The target was a DUF6916 family protein from Oceanicaulis.

Target sequence: MTTIEKLTADIFKPLVGETFDMEGRSLTLKTVSEGKAPTPSLPTPFTLEFSGPEDFHPMSAYALSHDAIGSHDLLIHRVGPSDEPLFQIIFG

Starting minibinder sequence: SARAALDKVRELLAEMFRAPEELKRGFQNRIVAYAKAALELGGDEELERIVNETMRLAKREGDEILYDLTRVLEEMIIRHRERRRQ

Here is the predicted structure of the unmutated complex.
């Protein structure tokens, strides 16, 4: 079992409004959105939406860190089109 | 082991390819995690072959989400090799 499988929506929900570090960039967690698990035996999918720097245009996986979760290499993408610099990390 | 991690990468990529478009992104971070494990265990050459095969499949089938992931994995391999040269 990889450490990423320990990340759940319930871990992130109390962290809404807090700032995370992504390789020196400050990202603020805005929402945690849950989907429906395809079967009862699979974990519930969820999406994290962050605000962050206007000049961040992710094209890779980056280390996201916070005291509550440690550090995890996660794929993040910018959502758009938008005037706000918003980003999503999808767990599924 | 590198082989175990690479087998998992293959399995998850195949599942992602077969999945409906709206479910594909849910596979990405597990694939990234096993790919990183494979790189750390010395499996970079085999990971590269898997990535190239998957990239060709994604292009042929018009699977943009899978294609974008193969570009991420390619970059991970490049960055890994650069770190090892230092």

All structures and changes in binding described here were predicted by a computational model, and none was measured.

## Trial 1: positions 34 and 72

Mutating the binder's tyrosine 34 to phenylalanine and valine 72 to phenylalanine gave a variant that ranked far lower than the starting sequence, which remained the working design. Tyr34 had rested against the target's Thr2, and Val72 against its Ser60 and Leu75. The variant could not be placed reliably on the target. A ring may have been too bulky at position 72, but the loss of the tyrosine hydroxyl could also have mattered.

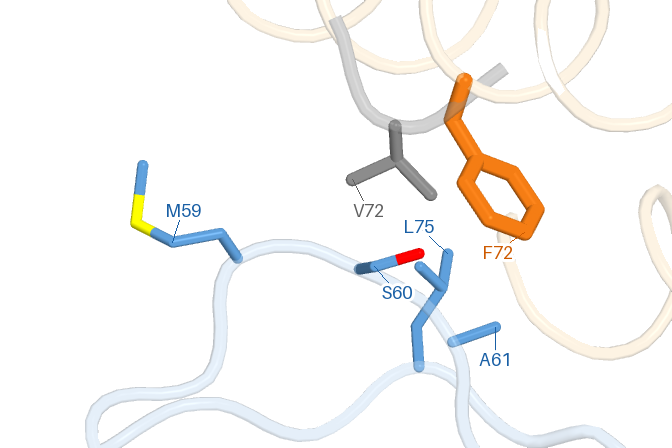
Valine 72 to phenylalanine, with the old side chain in gray, the new one in orange, and target Met59, Ser60, Ala61 and Leu75 in blue. These views use one predicted model apiece and draw its polar contacts as dashes; a bond that most other predictions lack is treated as absent in the text.

## Trial 2: positions 36 and 69

With lysine 36 changed to histidine and leucine 69 to arginine, the binder scored far below the working design. Lys36 had formed a salt bridge with target Asp73, while Leu69 had only grazed target Leu75. No dependable complex emerged. Histidine, shorter and mostly neutral, probably could not keep the bridge, and arginine may have put a charge too near a hydrophobic surface.

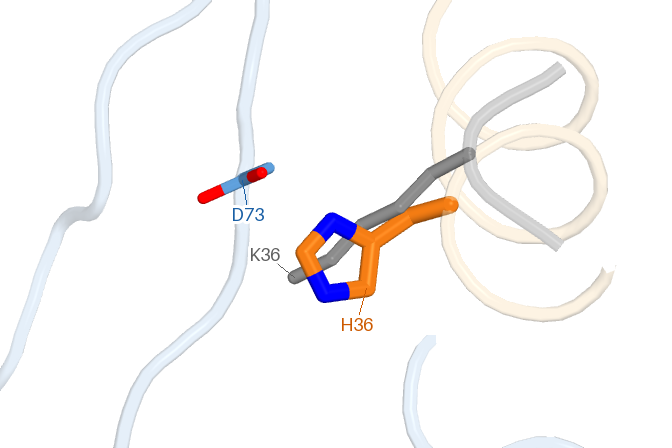
Lysine 36 to histidine, beside target Asp73.

## Trial 3: positions 36 and 75

Lysine 36 to leucine and glutamate 75 to asparagine came out about level with the working design, and neither was kept. Leu36 still lay against target Asp73, without the salt bridge. Glu75 had brushed target Ser60, whereas Asn75 hydrogen-bonded to the backbone of target Met59. The binder's Asn29 also gained contact with target Leu75. Either the bridge was dispensable or these gains offset its loss.

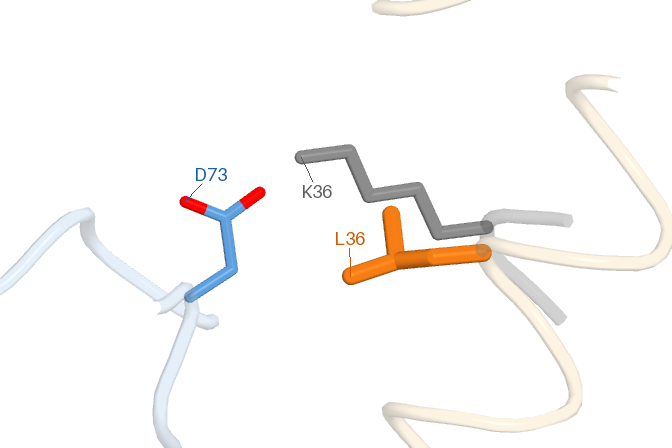
Lysine 36 to leucine, next to target Asp73.

## Trial 4: positions 30, 72 and 79

The combination of arginine 30 to lysine, valine 72 to tryptophan and arginine 79 to tyrosine came out far behind in the prediction. Arg30 had lightly touched the target's Ile4 and Glu5, Val72 had sat against its Ser60 and Leu75, and Arg79 had paired with its Glu23. The new arrangement was uncertain. Crowding by tryptophan and removal of the salt bridge were both plausible causes.

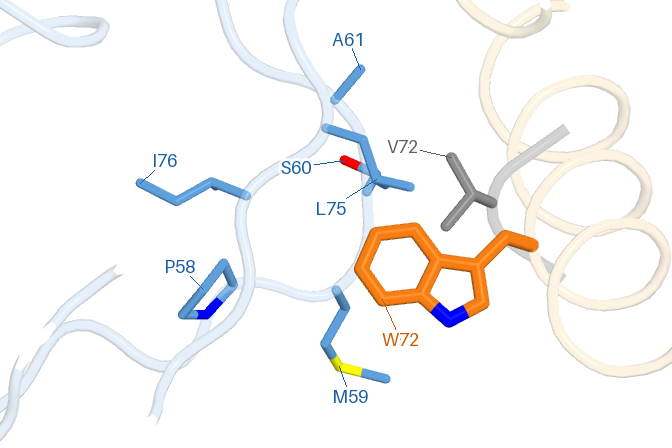
Valine 72 to tryptophan, among target residues including Met59, Ser60, Ala61 and Leu75.

## Trial 5: positions 28 and 30

A variant carrying glutamine 28 to aspartate and arginine 30 to glutamate ranked lower than the working design. Gln28 had leaned on target Leu75, and Arg30 had skimmed target Ile4 and Glu5. The model settled on no clear binding geometry. A short, charged aspartate would be a poor neighbor for leucine, although its effect could not be separated from the charge reversal at position 30.

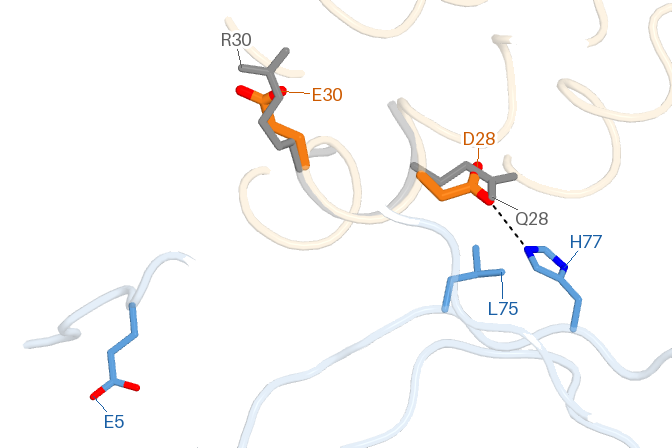
Glutamine 28 to aspartate and arginine 30 to glutamate, with target Glu5, Leu75 and His77.

## Trial 6: positions 29, 33 and 72

Asparagine 29 to glutamine, alanine 33 to leucine and valine 72 to leucine together scored below the working design. Asn29 had nestled against the target's Ile4 and Leu74 and hydrogen-bonded to its backbone at Leu75 and Ile90. Ala33 had just reached target Thr2 and Ile4, and Val72 had contacted target Ser60 and Leu75. Each mutation added bulk, perhaps too much in total, but the complex was too uncertain to show where.

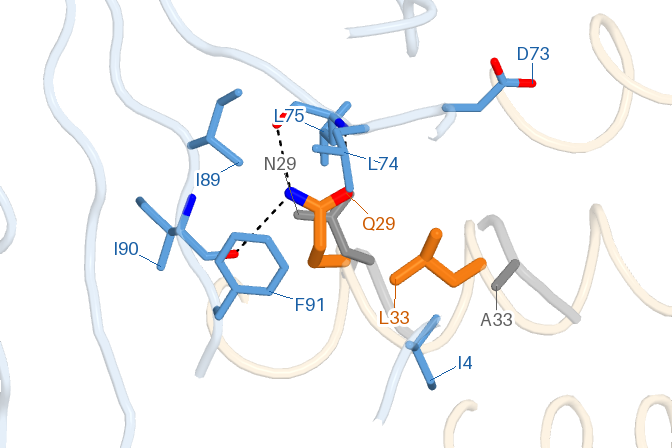
Asparagine 29 to glutamine and alanine 33 to leucine, near target Ile4, Leu74, Leu75 and Ile90.

## Trial 7: positions 32 and 79

Changing valine 32 to alanine and arginine 79 to alanine put the binder behind the working design in the prediction. Val32 had made only marginal contact with target Ala61 and Asp73, while Arg79 had supplied the salt bridge to target Glu23. The variant's contacts could not be read with confidence. Alanine cannot pair with an acid, which suggested a cost at position 79, though trimming Val32 may have contributed.

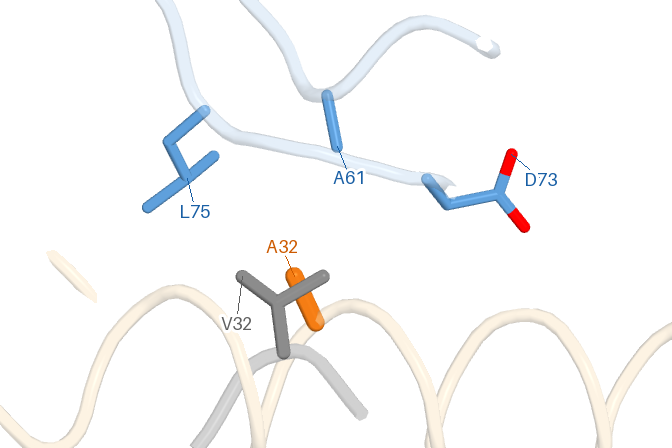
Valine 32 to alanine, facing target Ala61, Asp73 and Leu75.

## Trial 8: positions 32 and 33

When valine 32 to alanine was paired with alanine 33 to valine, the result ranked far lower than the working design. The original contacts were faint: Val32 with target Ala61 and Asp73, and Ala33 with target Thr2 and Ile4. They did not explain so large a drop, and no trustworthy structure was available for the variant. Position 33 may have had little room for a branched side chain.

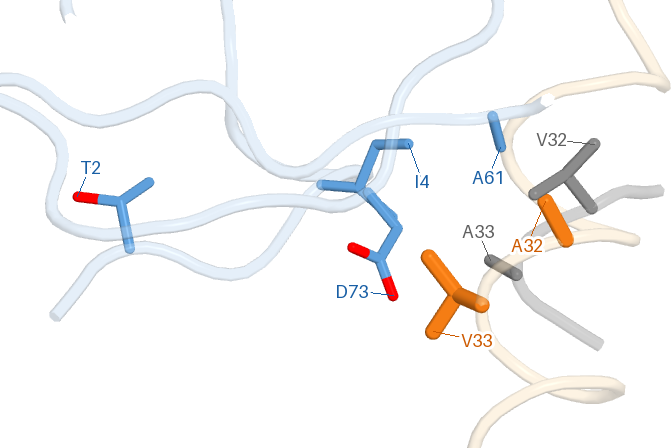
Alanine 33 to valine and valine 32 to alanine, with target Thr2, Ile4, Ala61 and Asp73.

## Trial 9: positions 25, 26 and 29

This trial made arginine 25 to lysine, glycine 26 to lysine and asparagine 29 to alanine, and scored far below the working design. Arg25 had lain on target Ile90, and the backbone of Gly26 had hydrogen-bonded to that of target Gly92. The binder's placement became unclear. Alanine lacked the amide that had bonded to the target backbone at Leu75 and Ile90, a likely cost, and a long side chain at position 26 may have obstructed close approach.

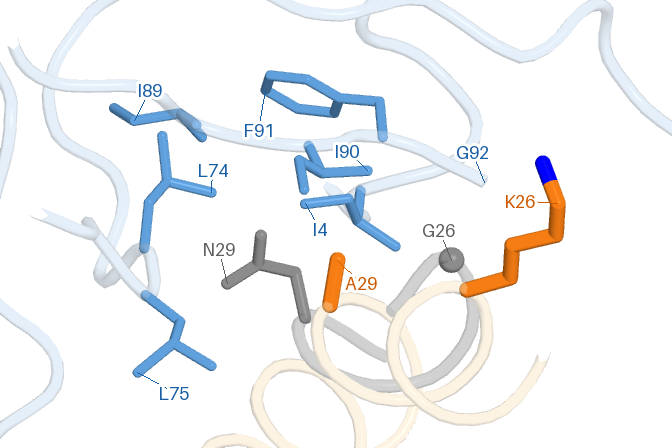
Asparagine 29 to alanine and glycine 26 to lysine, near target Leu74, Leu75, Ile90 and Gly92.

## Trial 10: positions 25, 29 and 30

Arginine 25 to histidine, asparagine 29 to glutamine and arginine 30 to glutamate came out ahead in the prediction, and the variant became the working design. Gln29 kept the hydrogen bonds to the target backbone at Leu75 and Ile90, and pressed against target Leu74, Leu75 and Phe91, where Asn29 had met Ile4 and Leu74. His25 gave up packing on target Ile90 and merely brushed Gly92, while Glu30 had no lasting contact. Elsewhere, the binder's Met76 settled against target Ala61.

The longer amide at position 29 seemed the likeliest benefit, but it was not tested alone. Both Gln29 and Glu30 had appeared in lower-ranked variants, so the accompanying mutations evidently mattered.

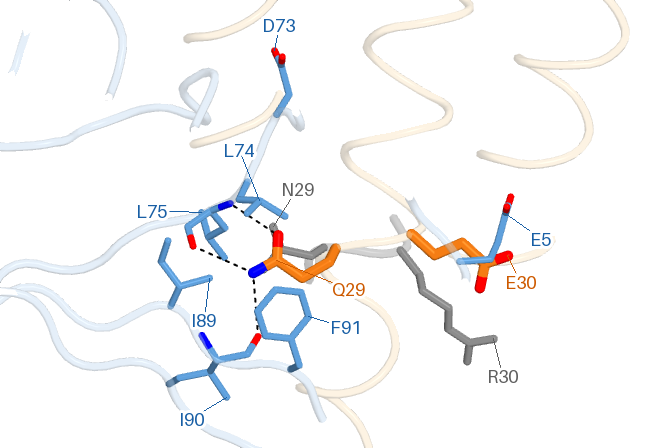
Asparagine 29 to glutamine and arginine 30 to glutamate, with target Glu5, Leu74, Leu75, Ile90 and Phe91.

## Trial 11: positions 23 and 72

After leucine 23 to phenylalanine and valine 72 to glutamate, the binder ranked about the same, and the working design was unchanged. Phe23 sat on target Pro38, as leucine had. Glu72 preserved the contacts with target Ser60 and Leu75, adding a backbone hydrogen bond with Ser60 and a hydrogen bond to target His77. The binder's Val32 also reached target Leu75. Position 72 thus appeared to tolerate a flexible, charged residue, though the extra contacts brought no net gain.

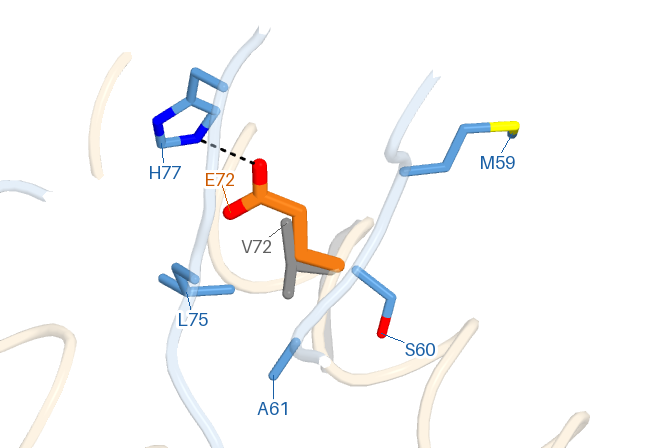
Valine 72 to glutamate, alongside target Ser60, Leu75 and His77.

## Trial 12: positions 29, 75 and 79

Glutamine 29 to phenylalanine, glutamate 75 to alanine and arginine 79 to alanine left the binder far behind the working design in the prediction. Gln29 had bonded to the target backbone, and Glu75 had rested on target Met59 and Ser60. Arg79 had bridged to target Glu23, bonded to the backbone of its Ala61 and lain against its Tyr62. None of the new side chains could form hydrogen bonds, which may explain why no convincing complex was found.

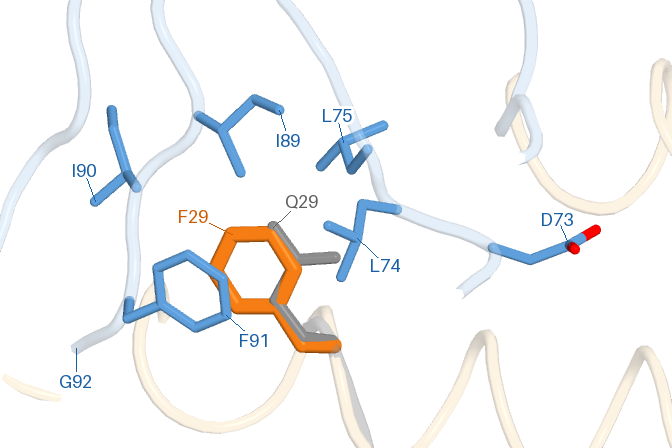
Glutamine 29 to phenylalanine, overlaid on the earlier design's pose, near target Leu74, Leu75, Ile90 and Phe91.

## Trial 13: positions 16 and 30

With methionine 16 mutated to histidine and glutamate 30 to histidine, the binder scored above the working design, and both mutations were carried forward. Glu30 had made no persistent contact, whereas His30 lay against target Ile4. The ring may have helped by covering that hydrophobic side chain, and the swap also removed a negative charge near target Glu5. Position 16, in the first helix, had no stable target contact before or after, but an indirect effect remained possible.

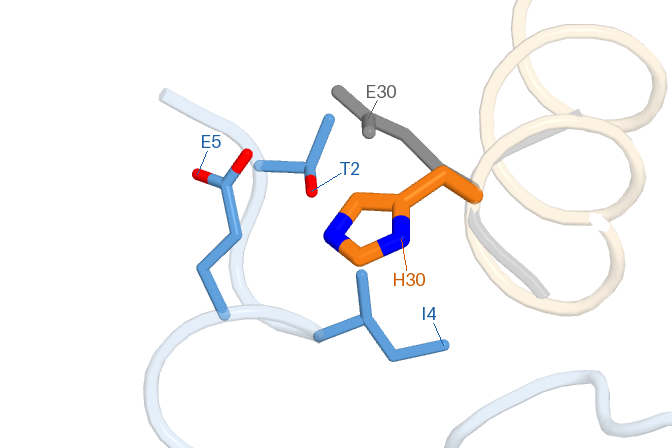
Glutamate 30 to histidine, beside target Thr2, Ile4 and Glu5.

## Trial 14: positions 25 and 78

Histidine 25 to valine, made with isoleucine 78 to arginine, ranked higher and gave the new working design. His25 had only skimmed target Ile90 and Gly92, while Val25 packed against Ile90. A compact hydrophobic side chain plausibly matched that isoleucine better than a polar ring. Neither residue at position 78, in the fourth helix, engaged the target consistently, so any contribution from Arg78 was not visible in the contacts.

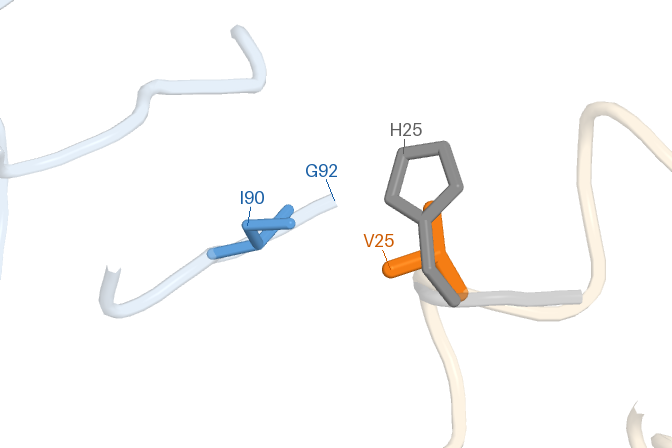
Histidine 25 to valine, next to target Ile90 and Gly92.

## Trial 15: positions 29 and 75

A variant with glutamine 29 to valine and glutamate 75 to tyrosine scored far below the working design. Gln29 had fitted against the target's Ile4, Leu74 and Leu75 while bonding to its backbone, and Glu75 had lain along its Met59 and Ser60. How the variant would sit was unresolved. Valine could offer hydrophobic contact but neither the reach nor the amide of glutamine, a probable cost, although the bulky tyrosine may have shared the blame.

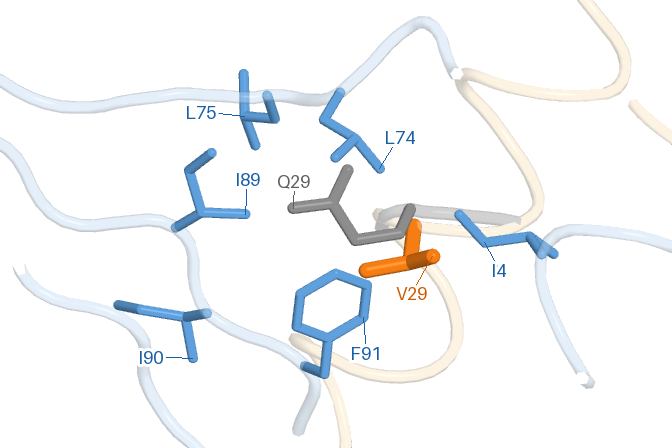
Glutamine 29 to valine, superimposed on the earlier design's pose, with target Ile4, Leu74, Leu75 and Ile90.

## Trial 16: positions 25, 79 and 83

Together, valine 25 to alanine, arginine 79 to glutamine and arginine 83 to glutamate ranked far lower than the working design. Ala25 scarcely reached target Ile90, on which valine had rested. Both arginines had formed salt bridges with target Glu23, and these disappeared. Gln79 also lost the contacts with target Ala61 and Tyr62, only grazing Ser60, and Glu83 found no regular partner. Removing the positive charge around Glu23 probably mattered, alongside the poorer packing at position 25.

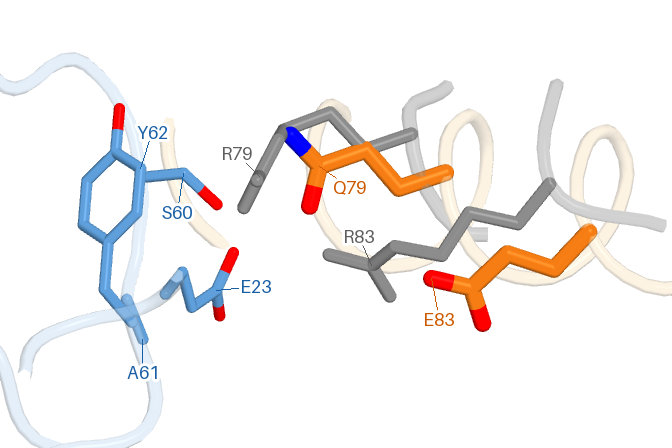
Arginine 79 to glutamine and arginine 83 to glutamate, with target Glu23, Ser60, Ala61 and Tyr62.

## Trial 17: positions 34 and 75

Tyrosine 34 to phenylalanine and glutamate 75 to lysine came out far behind the working design in the prediction. Phe34 contacted target Thr2, where Tyr34 had met Met1. Lys75 lost glutamate's packing on target Met59 and Ser60, keeping only a light touch on Ser60. The binder's Gln29 gained target Phe91, but its Val32 and Arg79 no longer lay against target Ala61 and Tyr62, respectively. A positive charge one turn from Arg79 may have unsettled this region, though the missing hydroxyl could not be excluded.

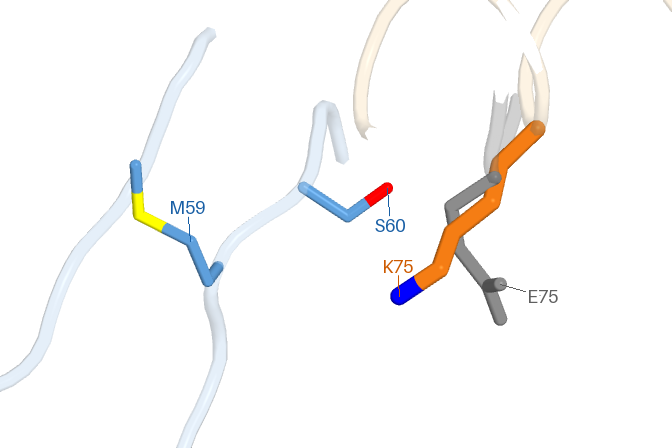
Glutamate 75 to lysine, near target Met59 and Ser60.

## The final design

The best design came from trial 14 and ranked far higher than the start. Its net mutations were methionine 16 to histidine, arginine 25 to valine, asparagine 29 to glutamine, arginine 30 to histidine and isoleucine 78 to arginine. Its interface, formed by the second and fourth helices, was predicted with confidence.

Final sequence: SARAALDKVRELLAEHFRAPEELKVGFQQHIVAYAKAALELGGDEELERIVNETMRLAKREGDEILYDLTRVLEEMIRRHRERRRQ

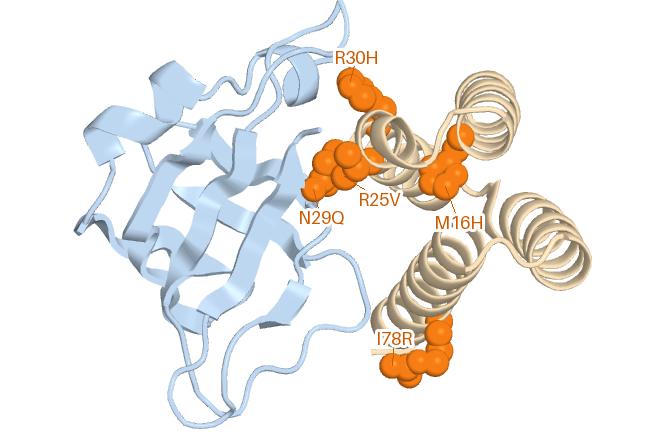
The final complex, with the target in pale blue, the binder in pale orange and side chains that differ from the start as orange spheres.

## What the predictions favored

On the binder's second helix, the predictions favored an amide at position 29, glutamine in the best design, bonding to the target backbone at Leu75 and Ile90. Around it they favored packing on hydrophobic residues: Val25 on target Ile90, Gln28 on target Leu75 and His30 on target Ile4. On the fourth helix, they favored Arg79 and Arg83 facing target Glu23, Glu75 along target Met59 and Ser60, and valine or glutamate at position 72. The salt bridge from Lys36 to target Asp73 appeared more negotiable.

Mutations were always made in groups, so the changes to avoid could only be inferred. Those that accompanied lower rankings included removing the amide at binder position 29, placing an aromatic ring at 72, enlarging Ala33, shrinking Val32, dropping the hydroxyl of Tyr34, reversing the charge of Glu75 and taking away the arginines that faced target Glu23.